# Substitutions in a minibinder against the TonB C-terminal region

The binder covered a surface of the TonB C-terminal region made up of helical side chains, an exposed strand edge and a long, proline-rich loop. All structures and binding outcomes described here were computational predictions, and none came from an assay.

Target sequence: MARRRIQLVWLVAALLLVCSARARAEEEKVNTIREAIAKIGSCWKPPPLARANPIDITVIVSFNRAGEILGRPRITYESEQATDNDRVEYRVAVMEALQRCSPMPFTDSMAGAVAGRPFAIQFHNRKPPPPQPTEKRAWLTPKIL

Starting binder sequence: MKEYTLEELEELVGFPIYDDEEVLEALKEVLEEVDGEFILAIYLSIYADGSIAIYATVTYYEDGEYKVKEKLLYYEEEE

The two are predicted to dock like this:
Amino acid sequence: MARRRIQLVWLVAALLLVCSARARAEEEKVNTIREAIAKIGSCWKPPPLARANPIDITVIVSFNRAGEILGRPRITYESEQATDNDRVEYRVAVMEALQRCSPMPFTDSMAGAVAGRPFAIQFHNRKPPPPQPTEKRAWLTPKIL
Amino acid sequence: MKEYTLEELEELVGFPIYDDEEVLEALKEVLEEVDGEFILAIYLSIYADGSIAIYATVTYYEDGEYKVKEKLLYYEEEE
């Protein structure tokens, strides 16, 4: 009688341990767009606002299935007010952020979905504008290409 | 208007988004408002204070011109 209950307790405990380990392993990977941008943001060390002009930089980057940077990231926009020294400093900070995050720890599903696809990542060395809750889903003014 | 499954949306966007209800709902709104041929792209914004945003851009043809419009899908302040 008592040995069967002890065996059941050990079996249940073993099952719980296996489930916990599996869940923890999955929490470290990037599986959504939100997790991807949060991961890249954690790798970015912007120049301090107190000593540099705020600028915006847009980079096009792609990753392979292993989460490594594919090809060369391309800068497609930089703020016009940046001095030459600001541009060098901020370009380095952005490229270092991308390198520190490489390889991106994608889940298998996300790796398959994003491999080779270009991401447009905007690094804003400034504070965000205030959110517009009543208009957050409104279209921004269209641009002619 | 076409209804999209989660799997169809993830294929169109190129990301798994099944735990991201706000992004999903915003993306469905984008798709409700597009007609004809379009190109959808997602881009990611990071601010100096650690806040993030996700935007959808739609490239489309109208009145003899290619145009791009964009919509905010998600915004999160750094904790």
């Amino acid at each position: 009688m008592a040995r069967r209950r002890i065996q059941l307790v050990w079996l249940v405990a073993a099952l719980l341990l296996v489930c916990s380990a599996r869940a923890r392993a999955e929490e470290e990977k990037v599986n959504t767009i939100r997790e991807a941008i949060a991961k890249i943001g954690s790798c970015w060390k912007p120049p301090p606002l107190a000593r540099a002009n705020p600028i915006d930089i847009t980079v096009i980057v792609s990753f392979n299935r292993a989460g490594e940077i594919l090809g060369r990231p391309r800068i497609t926009y930089e703020s016009e007010q940046a001095t030459d020294n600001d541009r060098v400093e901020y370009r380095v900070a952005v490229m270092e952020a991308l390198q520190r995050c490489s390889p991106m720890p994608f889940t298998d599903s996300m790796a398959g979905a994003v491999a080779g696809r270009p991401f447009a990542i905007q690094f804003h060395n400034r504070k965000p504008p205030p959110p517009q809750p009543t208009e957050k889903r409104a279209w921004l003014t269209p641009k002619i290409l | 208007m076409k209804e999209y499954t989660l799997e169809e949306l993830e294929e169109l966007v190129g990301f798994p988004i099944y735990d991201d209800e706000e992004v999903l709902e915003a993306l469905k709104e984008v798709l409700e408002e597009v007609d004809g041929e379009f190109i959808l792209a997602i881009y990611l914004s990071i601010y100096a204070d650690g806040s993030i945003a996700i935007y959808a851009t739609v490239t489309y043809y109208e009145d003899g011109e290619y145009k791009v419009k964009e919509k905010l899908l998600y915004y999160e302040e750094e904790e």

Each design carried substitutions in the binder and was compared with the parent, the best design up to that point.

## 1. Tyr47Trp + Tyr75Met

Tyr47Trp + Tyr75Met left predicted stability about unchanged and was not kept. On the binder's first strand, Tyr47 had packed against the target's His124 and Pro128, and the larger indole also reached Arg126, Lys127 and Pro129. On the third strand, Met75 only grazed the target prolines, possibly offsetting that gain.

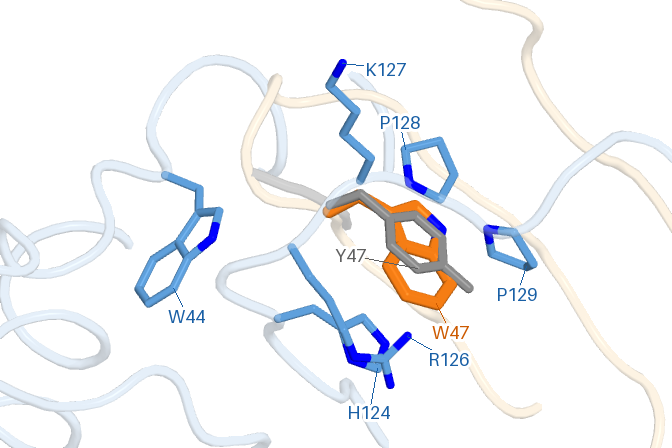
Tyr47Trp near target His124 and Pro128, with the old side chain gray, the new one orange and target residues blue. Dashes in these pictures mark polar contacts in a single prediction; the text goes by what most predictions agree on, which may be fewer bonds.

## 2. Tyr47Gln + Lys67Tyr

Tyr47Gln + Lys67Tyr was much less likely to bind, by the model, and was discarded. No reliable pose emerged, so new contacts could not be read. Lys67 had made no lasting target contact, leaving the loss of the ring at 47 as the more plausible cause.

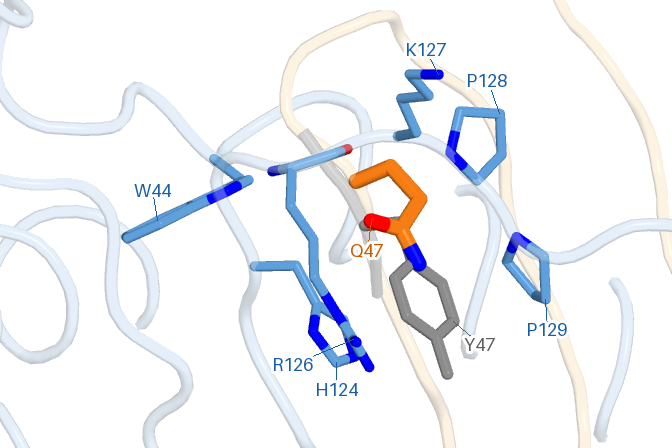
Tyr47Gln with target His124, Lys127 and Pro128.

## 3. Val13Ala + Glu70Tyr

Predicted stability barely moved with Val13Ala + Glu70Tyr, and the parent stayed. In the first helix, alanine lost a marginal contact with target Arg117. On the third strand, Tyr70 retained glutamate's backbone hydrogen bond to target Leu140 and added packing on Pro142, without evident benefit.

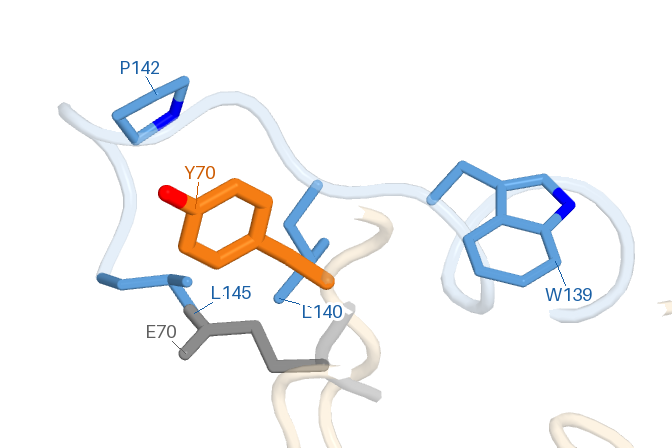
Glu70Tyr beside target Leu140 and Pro142.

## 4. Val30Ala + Lys67Tyr

Val30Ala + Lys67Tyr was expected to bind about as well as the parent and was not adopted. Ala30, in the second helix, still touched target Trp139, while Tyr67 reached Pro142. This tolerance of Tyr67 further implicated Gln47 in design 2.

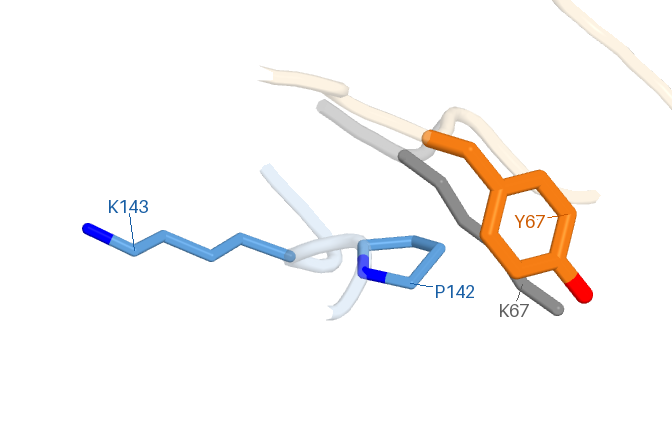
Lys67Tyr near target Pro142 and Lys143, with the old binder laid onto the new pose.

## 5. Leu44Phe + Tyr75Gln

Leu44Phe + Tyr75Gln was predicted to stabilize the complex and became the parent. On the first strand, Phe44 kept leucine's backbone pairing and its packing against target Ile33, Ile37 and Phe119. It also reached Ile121, apparently filling this hydrophobic patch better. Gln75 traded tyrosine's contact with target Pro128 for a hydrogen bond to the Pro129 backbone. Either change could have contributed.

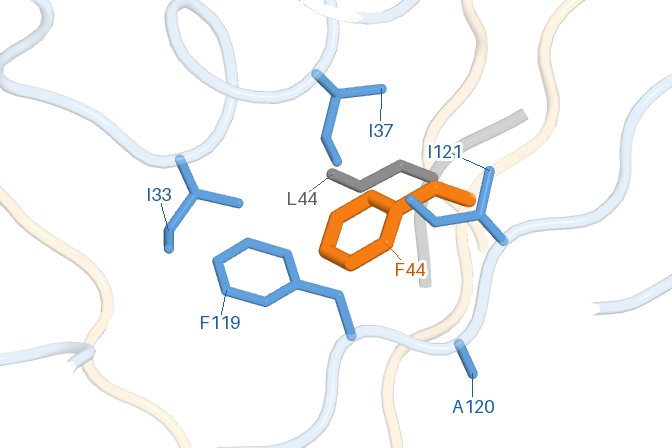
Leu44Phe among target Ile33, Ile37, Phe119 and Ile121.

## 6. Phe44Trp + Ile52Tyr

Phe44Trp + Ile52Tyr was expected to be a weaker binder and was dropped. The binder's new tryptophan touched the same residues as phenylalanine. On the second strand, Tyr52 added target Arg34 to isoleucine's contacts with Ile37 and Ala38. These contacts did not explain the decline, although the larger rings may have crowded the target helix.

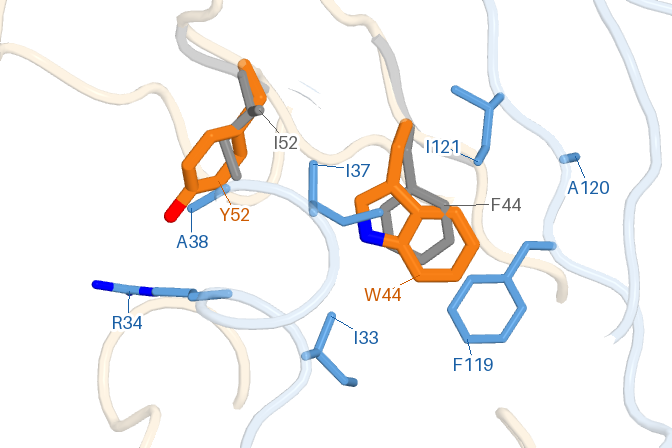
Phe44Trp and Ile52Tyr against target Ile33, Arg34, Ile37 and Phe119.

## 7. Lys69Ser + Tyr74Asp

The model judged Lys69Ser + Tyr74Asp less likely to bind, so the parent remained. On the third strand, serine lost Lys69's packing against target Trp139, and binder Glu33 lost its hydrogen bond to that indole. Asp74 replaced aromatic packing on target Arg34 with a salt bridge, which apparently did not compensate.

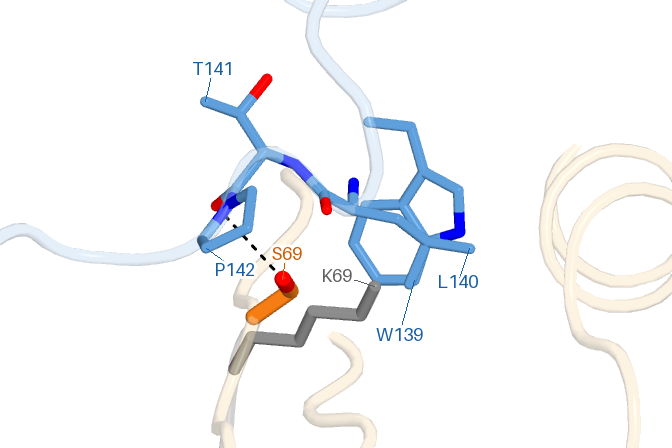
Lys69Ser beside target Trp139.

## 8. Lys69Tyr + Gln75Phe

Lys69Tyr + Gln75Phe was predicted to destabilize the complex and was rejected. Tyr69 lay against target Glu135, Lys136 and Arg137 instead of Trp139, which also lost contact with binder Val30 and its hydrogen bond to Glu33. Phe75 packed on target Pro128 but lacked glutamine's amide for bonding to Pro129.

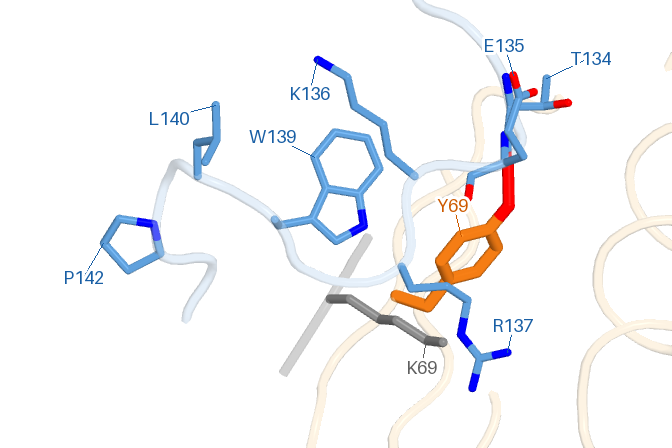
Lys69Tyr with target Glu135, Lys136, Arg137 and Trp139.

## 9. Glu22Lys + Lys69Leu

Glu22Lys + Lys69Leu gave a weaker predicted binder, also set aside. Charge reversal in the second helix removed a salt bridge to target Arg34, and Leu69 touched Arg137 instead of Trp139. Every replacement of Lys69 had coincided with loss of binder Glu33's hydrogen bond, suggesting that the lysine's long chain helped position the target tryptophan.

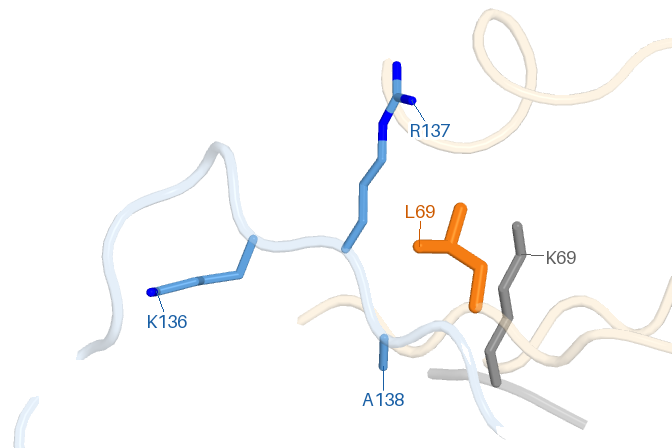
Lys69Leu near target Arg137, with the old binder laid onto the new pose.

## 10. Val23Ile + Tyr74Phe

With Val23Ile + Tyr74Phe, the model rated binding more likely, and both were carried forward. Ile23, in the second helix, brushed target Ile33 and Arg34, where valine had made no lasting contact. Phe74 kept tyrosine's packing on Arg34, which binder Ile52 now joined. A snugger nonpolar surround for the arginine's stem may have helped, though neither substitution was tested alone.

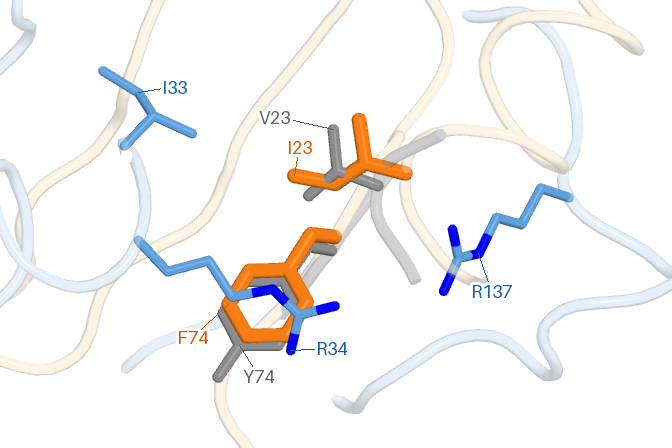
Tyr74Phe and Val23Ile around target Ile33 and Arg34.

## 11. Ser45Asp + Lys71Val

Ser45Asp + Lys71Val was predicted to destabilize the complex severely and was discarded. On the first strand, Asp45 preserved serine's hydrogen bond to target His124 and added a salt bridge to Lys143. The short Val71, on the third strand, lost lysine's packing against target Arg137 and Trp139.

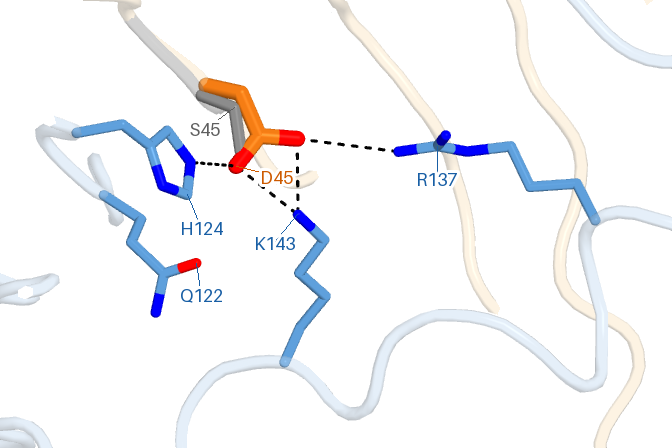
Ser45Asp near target His124 and Lys143.

## 12. Ser45Asp + Glu70Lys

A far weaker binder was expected from Ser45Asp + Glu70Lys, and the parent stood. Asp45 still bonded to target His124, and Lys70 retained glutamate's contacts with Leu140 and Pro142, so local contacts explained little. Asp45 was shared with design 11, hinting at a cost for desolvating a charge there, although the reversal at 70 could also have mattered.

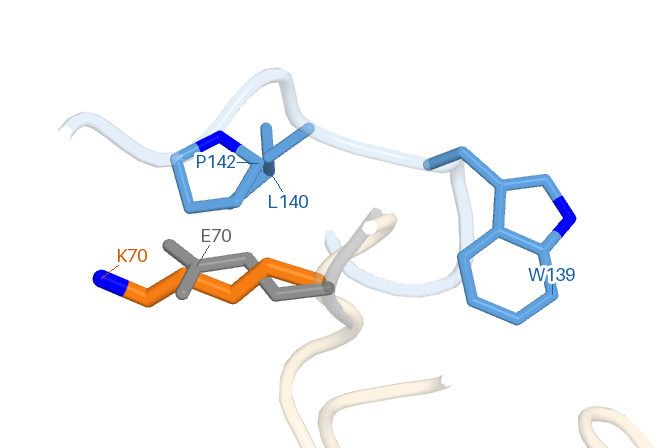
Glu70Lys beside target Leu140 and Pro142.

## 13. Ile46Met + Asp49Ser

Ile46Met + Asp49Ser was less likely to bind, by the model, and was not kept. First-strand Ile46 had occupied a pocket formed by target Ile37, Ile40, Gly41, Trp44, Ile121 and Phe123. The more flexible methionine missed Trp44, suggesting a poorer fit. Loop residue Ser49 lost only a faint touch on target Pro128.

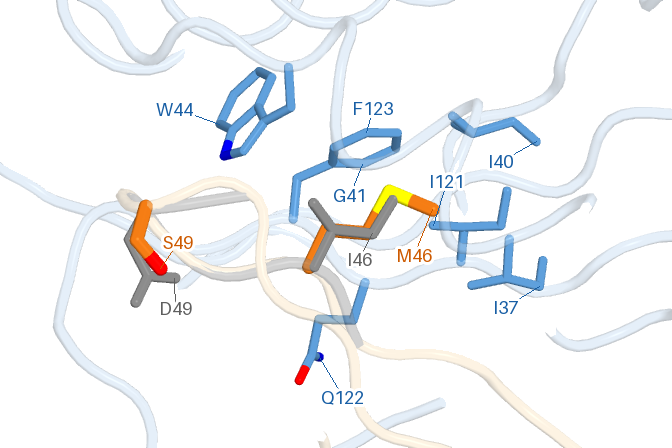
Ile46Met and Asp49Ser, with target Ile37, Ile40, Trp44 and Phe123.

## 14. Glu22Pro + Asp49Arg

Glu22Pro + Asp49Arg was predicted to be essentially neutral and did not replace the parent. Pro22 gave up salt bridges to target Arg34 and Arg137, and Arg49 made no persistent contact. Those bridges thus appeared dispensable, which pointed toward Leu69 or the added positive charge in design 9.

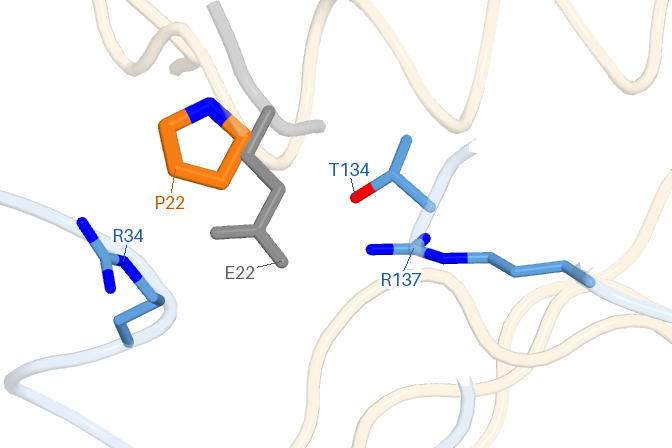
Glu22Pro near target Arg34 and Arg137.

## 15. Pro16Val + Val30Tyr

Predicted stability fell with Pro16Val + Val30Tyr, which was dropped. In the loop after the first helix, Val16 kept proline's contact with target Ala113 but lost Met110. Tyr30 and binder Glu33 both lost contact with target Trp139. Since alanine had been tolerated at 30, tyrosine may have been too bulky.

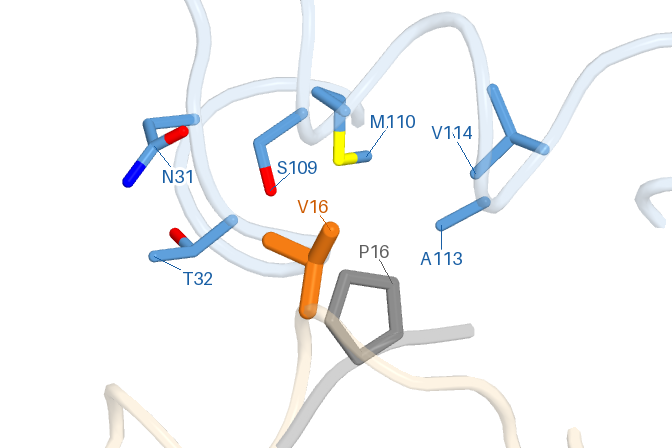
Pro16Val beside target Met110 and Ala113.

## 16. Tyr18Phe + Ile23Ala

Tyr18Phe + Ile23Ala was expected to be a weaker binder and was rejected. Loop residue Tyr18 had packed against target Asn31 and Thr32 and hydrogen-bonded to Ser109. The pose shifted, and neither Phe18 nor Ala23 held a contact. The missing hydroxyl and the smaller side chain at 23 were both plausible causes.

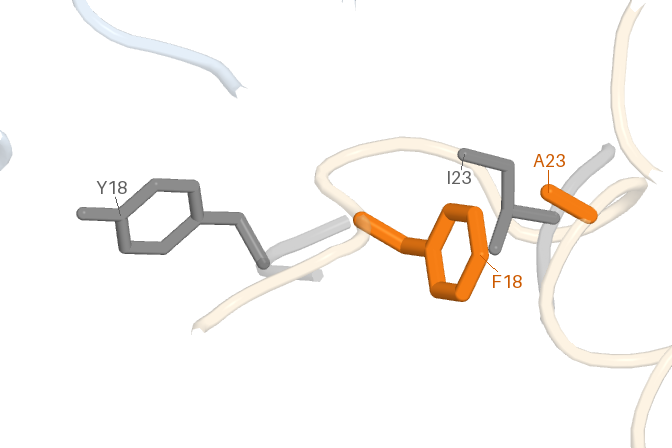
Tyr18Phe and Ile23Ala, with the old binder laid onto the new pose and no target residue close enough to draw.

## 17. Glu70Ile + Leu73Glu

The model found Glu70Ile + Leu73Glu far less likely to bind, and the parent was retained. Position 70 lost its backbone hydrogen bond to target Leu140, and position 73 lost its own to Arg137. The target loop seemed to have loosened from the binder's third strand, though the responsible substitution was unclear.

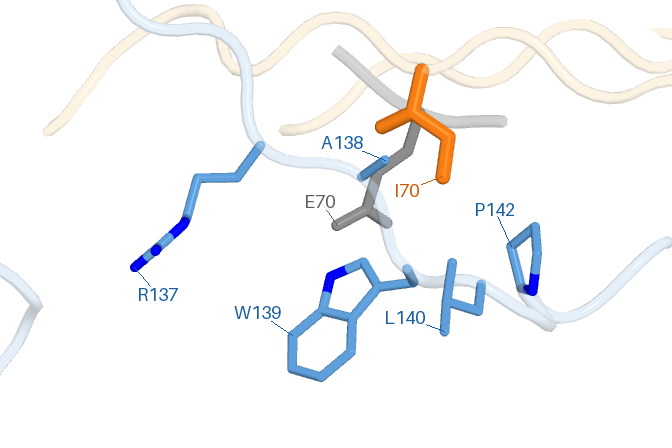
Glu70Ile near target Trp139, Leu140 and Pro142.

## 18. Tyr18Leu + Ile46Leu

Tyr18Leu + Ile46Leu was predicted to destabilize the complex and was not adopted. Leu18 touched target Thr32 and Met110 but could not hydrogen-bond to Ser109. Leu46 lost target Ile37 and, like methionine, Trp44, suggesting that the pocket suited isoleucine's branching.

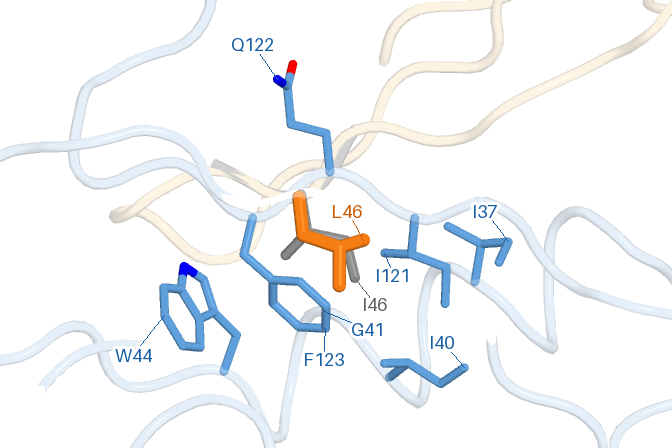
Ile46Leu among target Ile37, Ile40, Trp44 and Phe123.

## The best design and the target's preferences

Design 10 was best overall, carrying Val23Ile + Leu44Phe + Tyr74Phe + Tyr75Gln. It was expected to be a far stronger binder than the start, with a confidently modelled interface.

Final binder sequence: MKEYTLEELEELVGFPIYDDEEILEALKEVLEEVDGEFILAIYFSIYADGSIAIYATVTYYEDGEYKVKEKLLFQEEEE

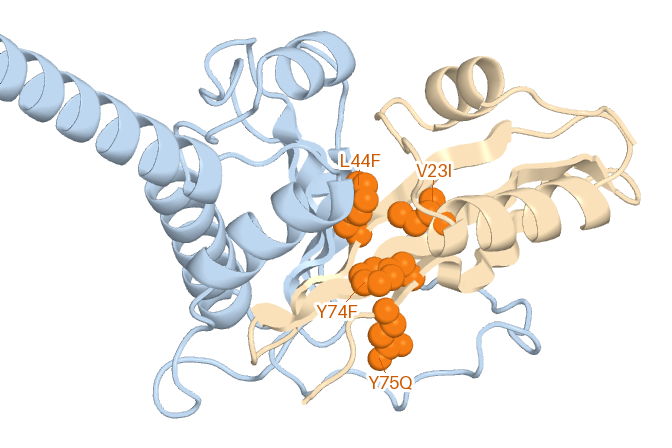
The final complex, with the target pale blue, the binder pale orange and side chains that differ from the start as orange spheres.

The predictions favored a first strand paired with the target's strand edge, with binder Phe44 and Ile46 filling the adjoining hydrophobic surface, an uncharged Ser45, and an aromatic at 47 against the proline-rich loop. Along the third strand, they favored backbone bonding to that loop, lysines at 69 and 71 against target Trp139, and a hydrogen-bonding Gln75. A small side chain at binder position 30 and Glu33 completed the tryptophan's surroundings. Nonpolar Ile23, Ile52 and Phe74 suited target Arg34, while binder Pro16 and Tyr18 held the region around target Ser109 and Met110.

The predictions disfavored designs that enlarged 44 and 52 together, placed aspartate at 45, reshaped Ile46, removed the ring at 47 or the hydroxyl at 18, or loosened the hold on Trp139. New salt bridges did not rescue designs that lost packing. Because substitutions came in pairs, these preferences for individual positions remained inferences.